Interviewer: The target is a DUF2383 domain-containing protein from Clostridium.

Target sequence: MYTIIDLIDKLISIEKNSEEGYTIVSENKELSERVRIIAKVFAKKHRRHADKYADIKRKIDLDVNIEIDFFTYDKAAKLIYEFVKLKRTNVVYSNVKDVVDTALRFQKEGLSLLLSIHGLLIKSHADIGTENYKILSDIIAEEKKHIRELEKLKNESA

Starting nanobody, numbered sequentially along its chain: QVQLQESGGGLVQAGGSLRLSCAASGNTFSINAMGWYRQAPGKEREFVASIFSNGRTNYADSVKGRFTISRDNAKNTVYLQMNSLKPEDTAVYYCAVRVPGSSVLAPGTIYWGQGTQVTVSS

Predicted structure:
């Protein structure tokens, strides 16, 4: 059985994997202290995102956890899987600009993924209702907020 | 590795009934869900009903109460009993089965039948 909660669990996994990736960078003594500090900030931001998604998941009443047909679920899951594969080819983080630019690119690609999943669910379940829209809209809003924070950081470090 | 054959479609008057069958062959032990989708001319394929290996069923709102999905595990066959048919049920009905991916993150594989036409006249 596939639900919006199952998709949220995959998104939480993405955030936790991002946290792990930046934690590794923050602990790499071959990189400058500035690079390691910025990576630590990004790891903490991904942890905050994972916690926010976990909060959204906990607030979902079982009555609003609408089932998604298995074909639509697997189309969304394939998009998530391909995004995860693409993201994990590591970029060398030699300076602050590289770390921020890479983070911003990945977050914009992640937003594009969420928008694609949202559009897929709307098209496939036009009457599935406002609760799936609300859950996904809240997640999309959080990703847009994270992008704005990264863009501010890029402008401050440029 | 999974092949599907639908049967049972045809022409029926509104208010009538049809029973679709879909037999799965090949590597059927991995199947964890079976279901029916339909596509009317000029429309995208839409979900009708599904049944999981644990027996749980799910229906589109437009068919709830009129259609019943069931399965015969010994024959690897899924059925769709369609009662109180309406002209808007006219479509090609496709059997679909799901095989899980190799890991939690990996997507499943969906196998499709070739489809069977259902036509409901006024």
């Amino acid at each position: 059985m596939y639900t919006i909660i199952d998709l949220i669990d995959k998104l939480i996994s993405i955030e936790k994997n991002s946290e792990e990736g930046y934690t590794i960078v923050s602990e790499n003594k071959e990189l400058s202290e500035r690079v390691r500090i910025i990576a630590k900030v990004f790891a903490k931001k991904h942890r905050r995102h994972a916690d926010k998604y976990a909060d959204i998941k906990r607030k979902i009443d079982l009555d609003v956890n609408i089932e998604i047909d298995f074909f639509t679920y697997d189309k969304a899951a394939k998009l998530i899987y391909e995004f995860v594969k693409l993201k994990r080819t590591n970029v060398v983080y030699s300076n602050v600009k590289d770390v921020v630019d890479t983070a911003l690119r990945f977050q914009k690609e992640g937003l594009s993924l969420l928008l694609s999943i949202h559009g897929l669910l709307i098209k496939s379940h036009a009457d599935i209702g406002t609760e799936n829209y609300k859950i996904l809209s809240d997640i999309i809003a959080e990703e847009k907020k994270h992008i704005r924070e990264l863009e501010k950081l890029k402008n401050e470090s440029a | 590795q999974v092949q599907l054959q639908e049967s049972g479609g045809g022409l029926v008057q509104a208010g009538g009934s049809l029973r679709l069958s879909c037999a799965a062959s090949g590597n059927t032990f991995s199947i964890n869900a079976m279901g029916w989708y339909r596509q009317a001319p000029g429309k995208e394929r839409e979900f009708v009903a599904s049944i999981f290996s644990n027996g749980r069923t799910n229906y589109a709102d437009s068919v709830k109460g009129r259609f019943t999905i069931s399965r015969d595990n010994a024959k690897n066959t899924v059925y769709l009993q369609m009662n109180s048919l309406k002209p808007e049920d006219t479509a090609v009905y496709y059997c679909a089965v799901r095989v899980p991916g190799s890991s939690v993150l990996a997507p499943g594989t969906i196998y499709w039948g070739q489809g069977t036409q259902v036509t409901v006249s006024s």

Designer: Every structure and binding effect here is computed, and none is measured.

Interviewer: I'm deciding whether to order the p.Met34Ile + p.Gly35Tyr mutant. Does it bind better or worse than the starting design?

Designer: Worse; predicted binding drops. Binder Met34 and Gly35, in CDR1, only graze target Phe70, and the mutant has no reliable binding pose. A tyrosine replacing glycine may crowd the site, but the two effects can't be separated. The starting design remains the incumbent, the best so far.

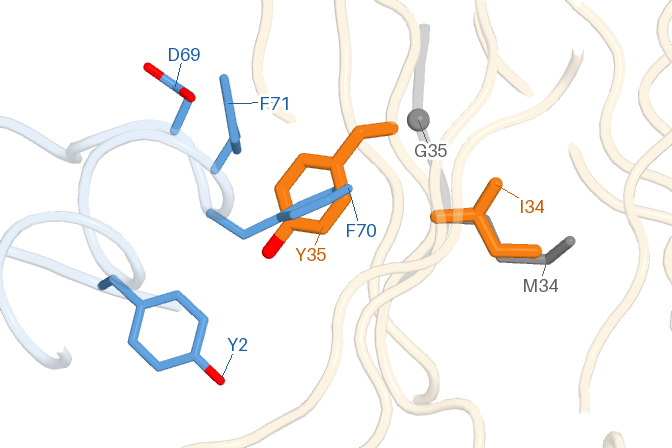
The p.Met34Ile + p.Gly35Tyr mutant laid onto the earlier pose, with old side chains gray, new ones orange, and target Tyr2, Asp69, Phe70 and Phe71 blue. These views use one predicted model apiece and draw its polar contacts as dashes; some don't hold up in repeat predictions, and the text doesn't count them.

Interviewer: Does p.Ala33Val make this a weaker binder?

Designer: Yes, it's predicted to be far weaker. Binder Ala33, in CDR1, rests against target Phe70, while the valine mutant can't be placed with confidence. Valine is also hydrophobic, so I infer that its two extra methyl groups don't fit.

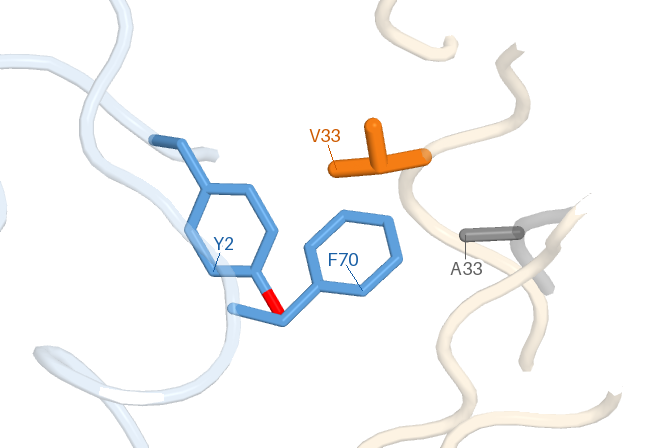
The p.Ala33Val substitution beside target Tyr2 and Phe70.

Interviewer: What's the expected outcome of p.Arg98Lys relative to the incumbent?

Designer: Likely much impaired. Binder Arg98, in CDR3, lies against target Tyr2, Phe70 and Asp74, hydrogen bonding to Tyr2 and forming a salt bridge with Asp74. Lysine keeps the charge with fewer hydrogen-bonding options, but this mutant gives no dependable pose, so the cause stays unclear.

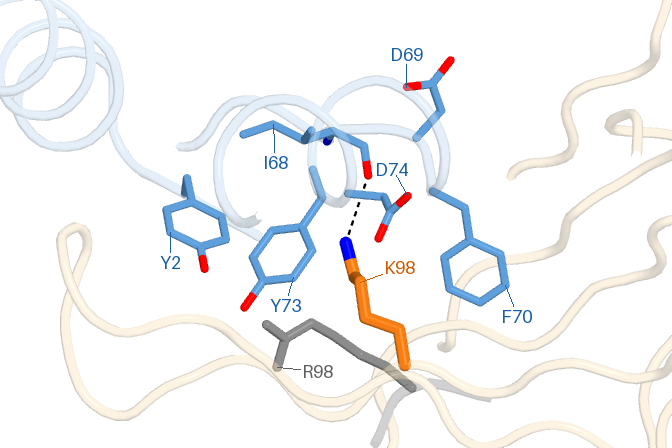
The p.Arg98Lys substitution near target Tyr2, Phe70 and Asp74.

Interviewer: If I order p.Ile110Phe, should I expect better or worse binding?

Designer: Worse; modelled binding falls sharply. Binder Ile110, in CDR3, fits against target Phe70 and Asp74, and with phenylalanine the complex becomes uncertain. The larger, rigid ring probably suits that space less well than a branched aliphatic chain.

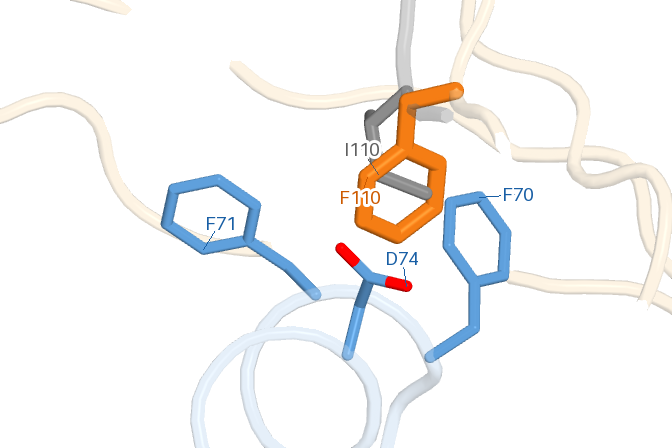
The p.Ile110Phe substitution with target Phe70, Phe71 and Asp74.

Interviewer: Does p.Val104Asn weaken the binder?

Designer: No, it's predicted to strengthen it. Binder position 104, in CDR3, makes a backbone hydrogen bond to target Lys10 both before and after, so that contact doesn't explain the gain. A polar amide may simply suit the surroundings better. This mutant becomes the incumbent.

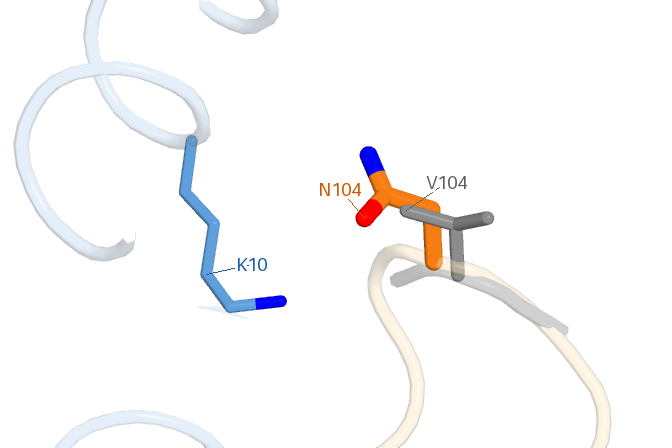
The p.Val104Asn substitution beside target Lys10.

Interviewer: How is p.Ala33Tyr + p.Asn58Tyr expected to compare with that new incumbent?

Designer: Likely severely impaired. Binder Ala33 touches target Phe70, and binder Asn58, in CDR2, leans on target Glu67. No trustworthy arrangement emerges with the two tyrosines. Crowding at position 33 would agree with the valine result, though either substitution could contribute.

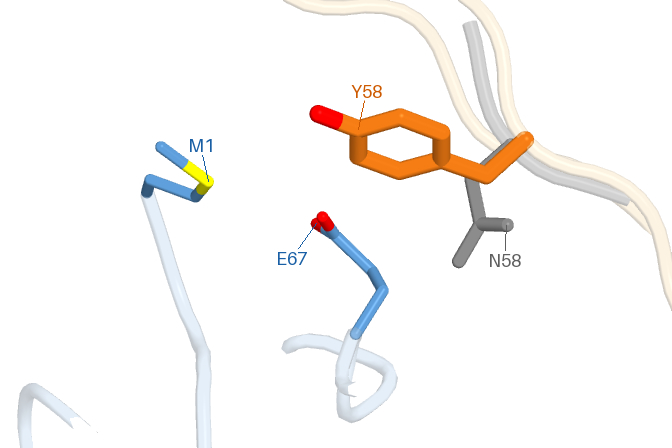
The p.Asn58Tyr substitution laid onto the earlier pose, near target Met1 and Glu67.

Interviewer: I'm considering p.Arg98Asp + p.Pro107Glu. Better or worse?

Designer: Far worse, by prediction. Binder Arg98 pairs with target Asp74, while binder Pro107, also in CDR3, nestles against target Ala77, Lys78 and Tyr81. The mutant's placement is unresolved. Aspartate could repel Asp74, and losing proline could loosen the loop, but neither effect is isolated.

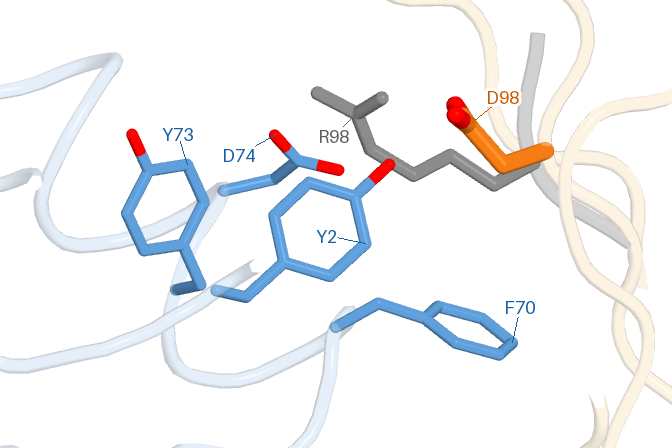
The p.Arg98Asp substitution laid onto the earlier pose, with target Tyr2, Phe70, Tyr73 and Asp74.

Interviewer: Is the binder weaker with p.Val97Ile?

Designer: No, computed binding is about the same. Either residue at this CDR3 position only brushes target Phe70, so the added carbon presumably has little to engage. The incumbent keeps Val97.

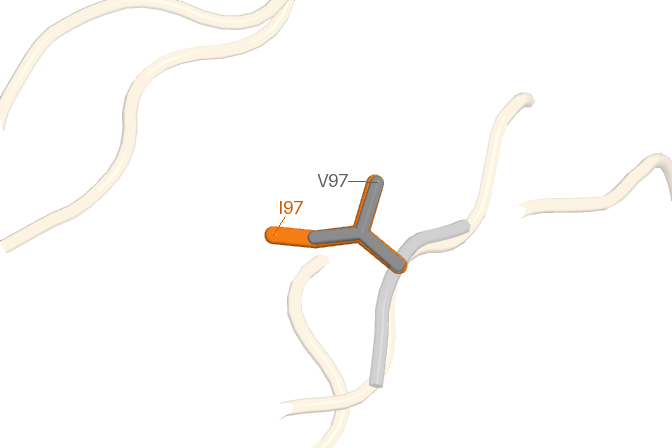
The p.Val97Ile substitution, with no target residue close enough to be drawn.

Interviewer: Give me the expected outcome of p.Ser50Phe.

Designer: Likely greatly impaired relative to the incumbent. Binder Ser50, in CDR2, sits against target Phe70, and the mutant has no convincing pose. Two aromatic rings can pack well together, but here the new ring may claim the space that the target's ring needs.

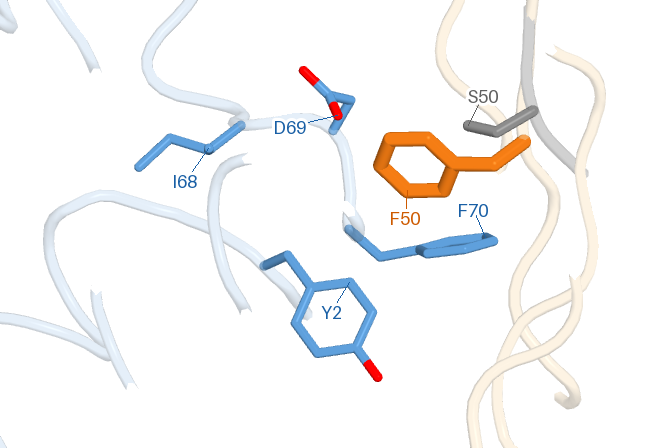
The p.Ser50Phe substitution near target Tyr2, Ile68, Asp69 and Phe70.

Interviewer: Suppose I order p.Arg56Glu + p.Ala96Asp. Does it bind better or worse?

Designer: Worse; predicted binding drops steeply. Binder Arg56, in CDR2, contacts target Met1, and binder Ala96, in CDR3, contacts target Phe70. The mutant's contacts can't be assigned reliably. Burying a charge against Phe70 would be costly, and glutamate might repel nearby target Glu67, so either could be responsible.

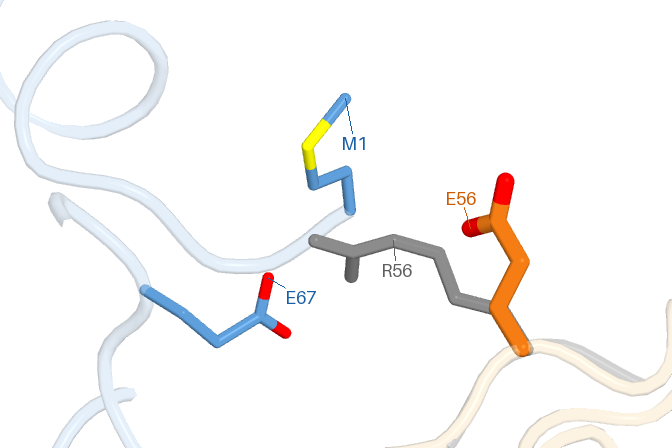
The p.Arg56Glu substitution laid onto the earlier pose, beside target Met1 and Glu67.

Interviewer: Does p.Ala96Leu make it a weaker binder?

Designer: Yes, much weaker in the prediction. Alanine's fit against target Phe70 gives way to an uncertain complex. Leucine carries no charge, which suggests that extra bulk alone is enough to disturb this position.

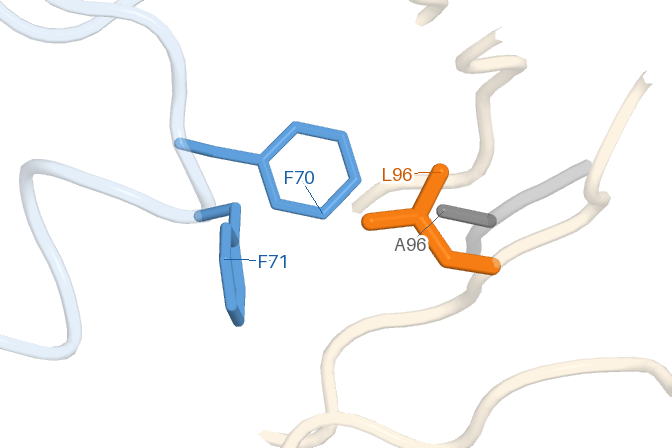
The p.Ala96Leu substitution with target Phe70 and Phe71.

Interviewer: What do you expect from p.Arg56Lys + p.Arg98Lys against the incumbent?

Designer: Likely improved, and both substitutions carry forward. Binder Lys56 retains the contact with target Met1. Binder Lys98 loses arginine's hydrogen bond to target Tyr2 and its packing against Asp74, but still lies along Tyr2 and Phe70 and keeps the Asp74 salt bridge.

Elsewhere in CDR3, Asn104 gains a hydrogen bond to target Ser13, Leu105 meets target Val84, and Ile110 settles against target Asp74, while Gly108 loses its backbone hydrogen bond to that aspartate. Since p.Arg98Lys alone fares badly in the starting design, its effect seems to depend on context, perhaps Asn104 or Lys56. Neither lysine can take sole credit.

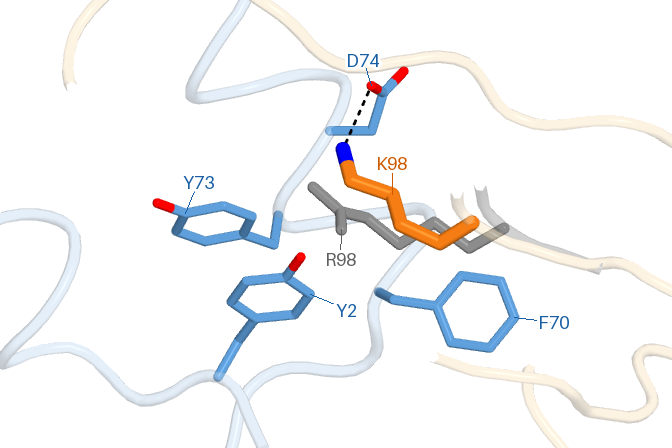
The p.Arg98Lys substitution among target Tyr2, Phe70, Tyr73 and Asp74.

Interviewer: I'm weighing an order for p.Asn58Ser. Does it bind better or worse?

Designer: Better; predicted binding improves, making this the incumbent. Binder Asn58 both hydrogen bonds to target Glu67 and presses against it, whereas serine keeps only the hydrogen bond. The shorter side chain may reach the carboxylate with less crowding.

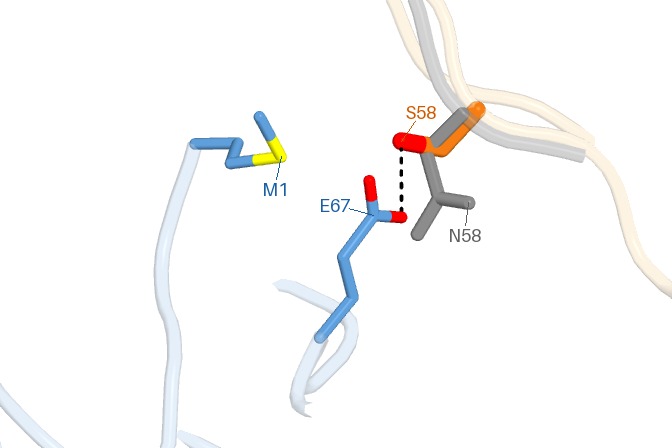
The p.Asn58Ser substitution near target Met1 and Glu67.

Interviewer: Does the reversion p.Lys56Arg weaken binding?

Designer: No, modelled binding is essentially unchanged. Binder Lys56 rests on target Met1, while arginine only skims it. That suggests the contact matters little, and that Lys98 doesn't need a lysine at 56 in this background. The incumbent keeps Lys56.

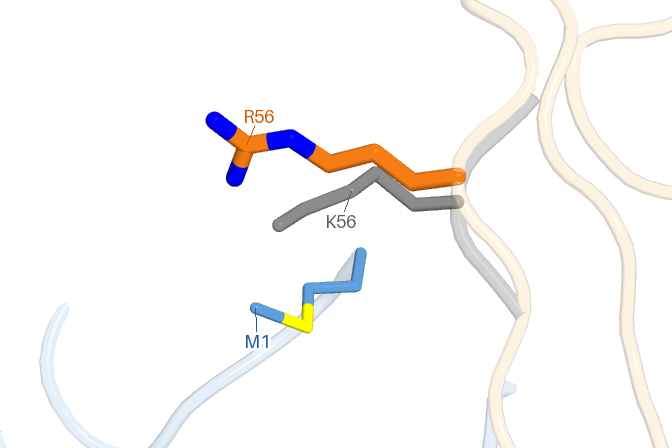
The p.Lys56Arg substitution beside target Met1.

Interviewer: What's the expected result of p.Ala33Gln + p.Gly108Tyr?

Designer: Likely heavily impaired. Binder Ala33 abuts target Phe70, and binder Gly108, in CDR3, lightly touches target Asp74 and Lys78. The mutant yields no credible pose. Enlarging position 33 may again cause crowding, though replacing a flexible glycine could also distort the loop.

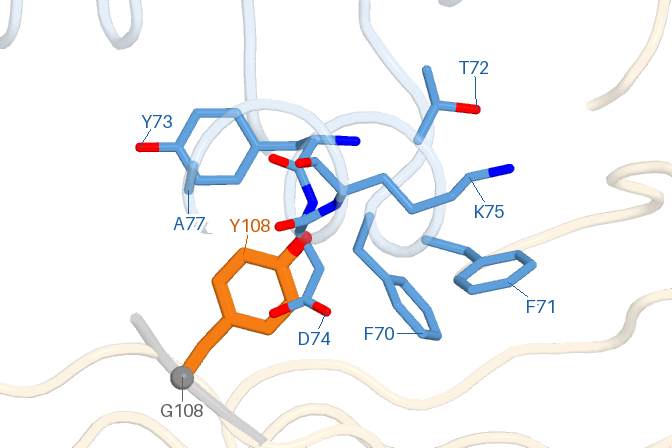
The p.Gly108Tyr substitution laid onto the earlier pose, near target Phe70, Phe71, Asp74 and Ala77.

Interviewer: Which design is best overall?

Designer: The one carrying p.Arg56Lys + p.Asn58Ser + p.Arg98Lys + p.Val104Asn. It's predicted to bind far better than the start, with moderate confidence in the modelled interface.

Final sequence: QVQLQESGGGLVQAGGSLRLSCAASGNTFSINAMGWYRQAPGKEREFVASIFSNGKTSYADSVKGRFTISRDNAKNTVYLQMNSLKPEDTAVYYCAVKVPGSSNLAPGTIYWGQGTQVTVSS

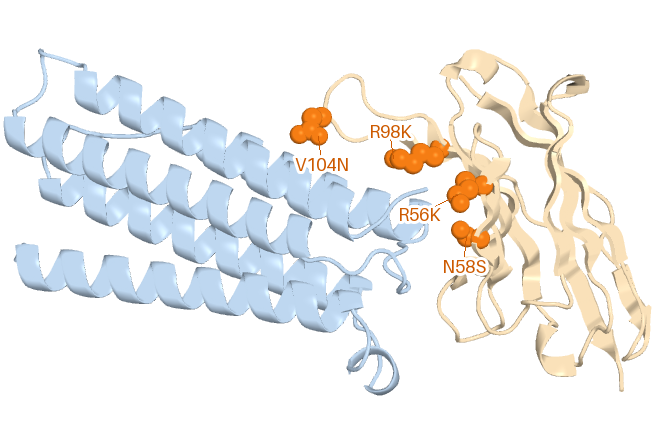
The whole final complex, with the target pale blue, the binder pale orange, and side chains that differ from the start as orange spheres.

Interviewer: So what does this target want from a binder?

Designer: The predictions favor a close fit around target Phe70, built from small binder residues at Ala33, Ser50 and Ala96 alongside the larger Tyr37, Phe52, Lys98 and Ile110. The framework shares the work: Tyr37 hydrogen bonds to target Asp69 and the backbone of Phe70 and Phe71, Phe47 meets target Asp69, and Trp112 lies against target Phe71.

Around that core, they favor a positive side chain at binder position 98 for target Asp74, with the choice of lysine or arginine depending on context. A small hydrogen-bond donor at 58 suits target Glu67, asparagine at 104 reaches target Lys10 and Ser13, and either lysine or arginine serves at 56. Binder Leu105 and Pro107 extend the nonpolar contact to target Val84 and Tyr81.

They disfavor extra bulk at binder positions 33, 50, 96 and 110. Acidic residues at 56, 96, 98 and 107 also look risky, though that evidence comes only from paired substitutions. Overall, the predictions favor preserving the pocket for Phe70 and making modest polar substitutions around it.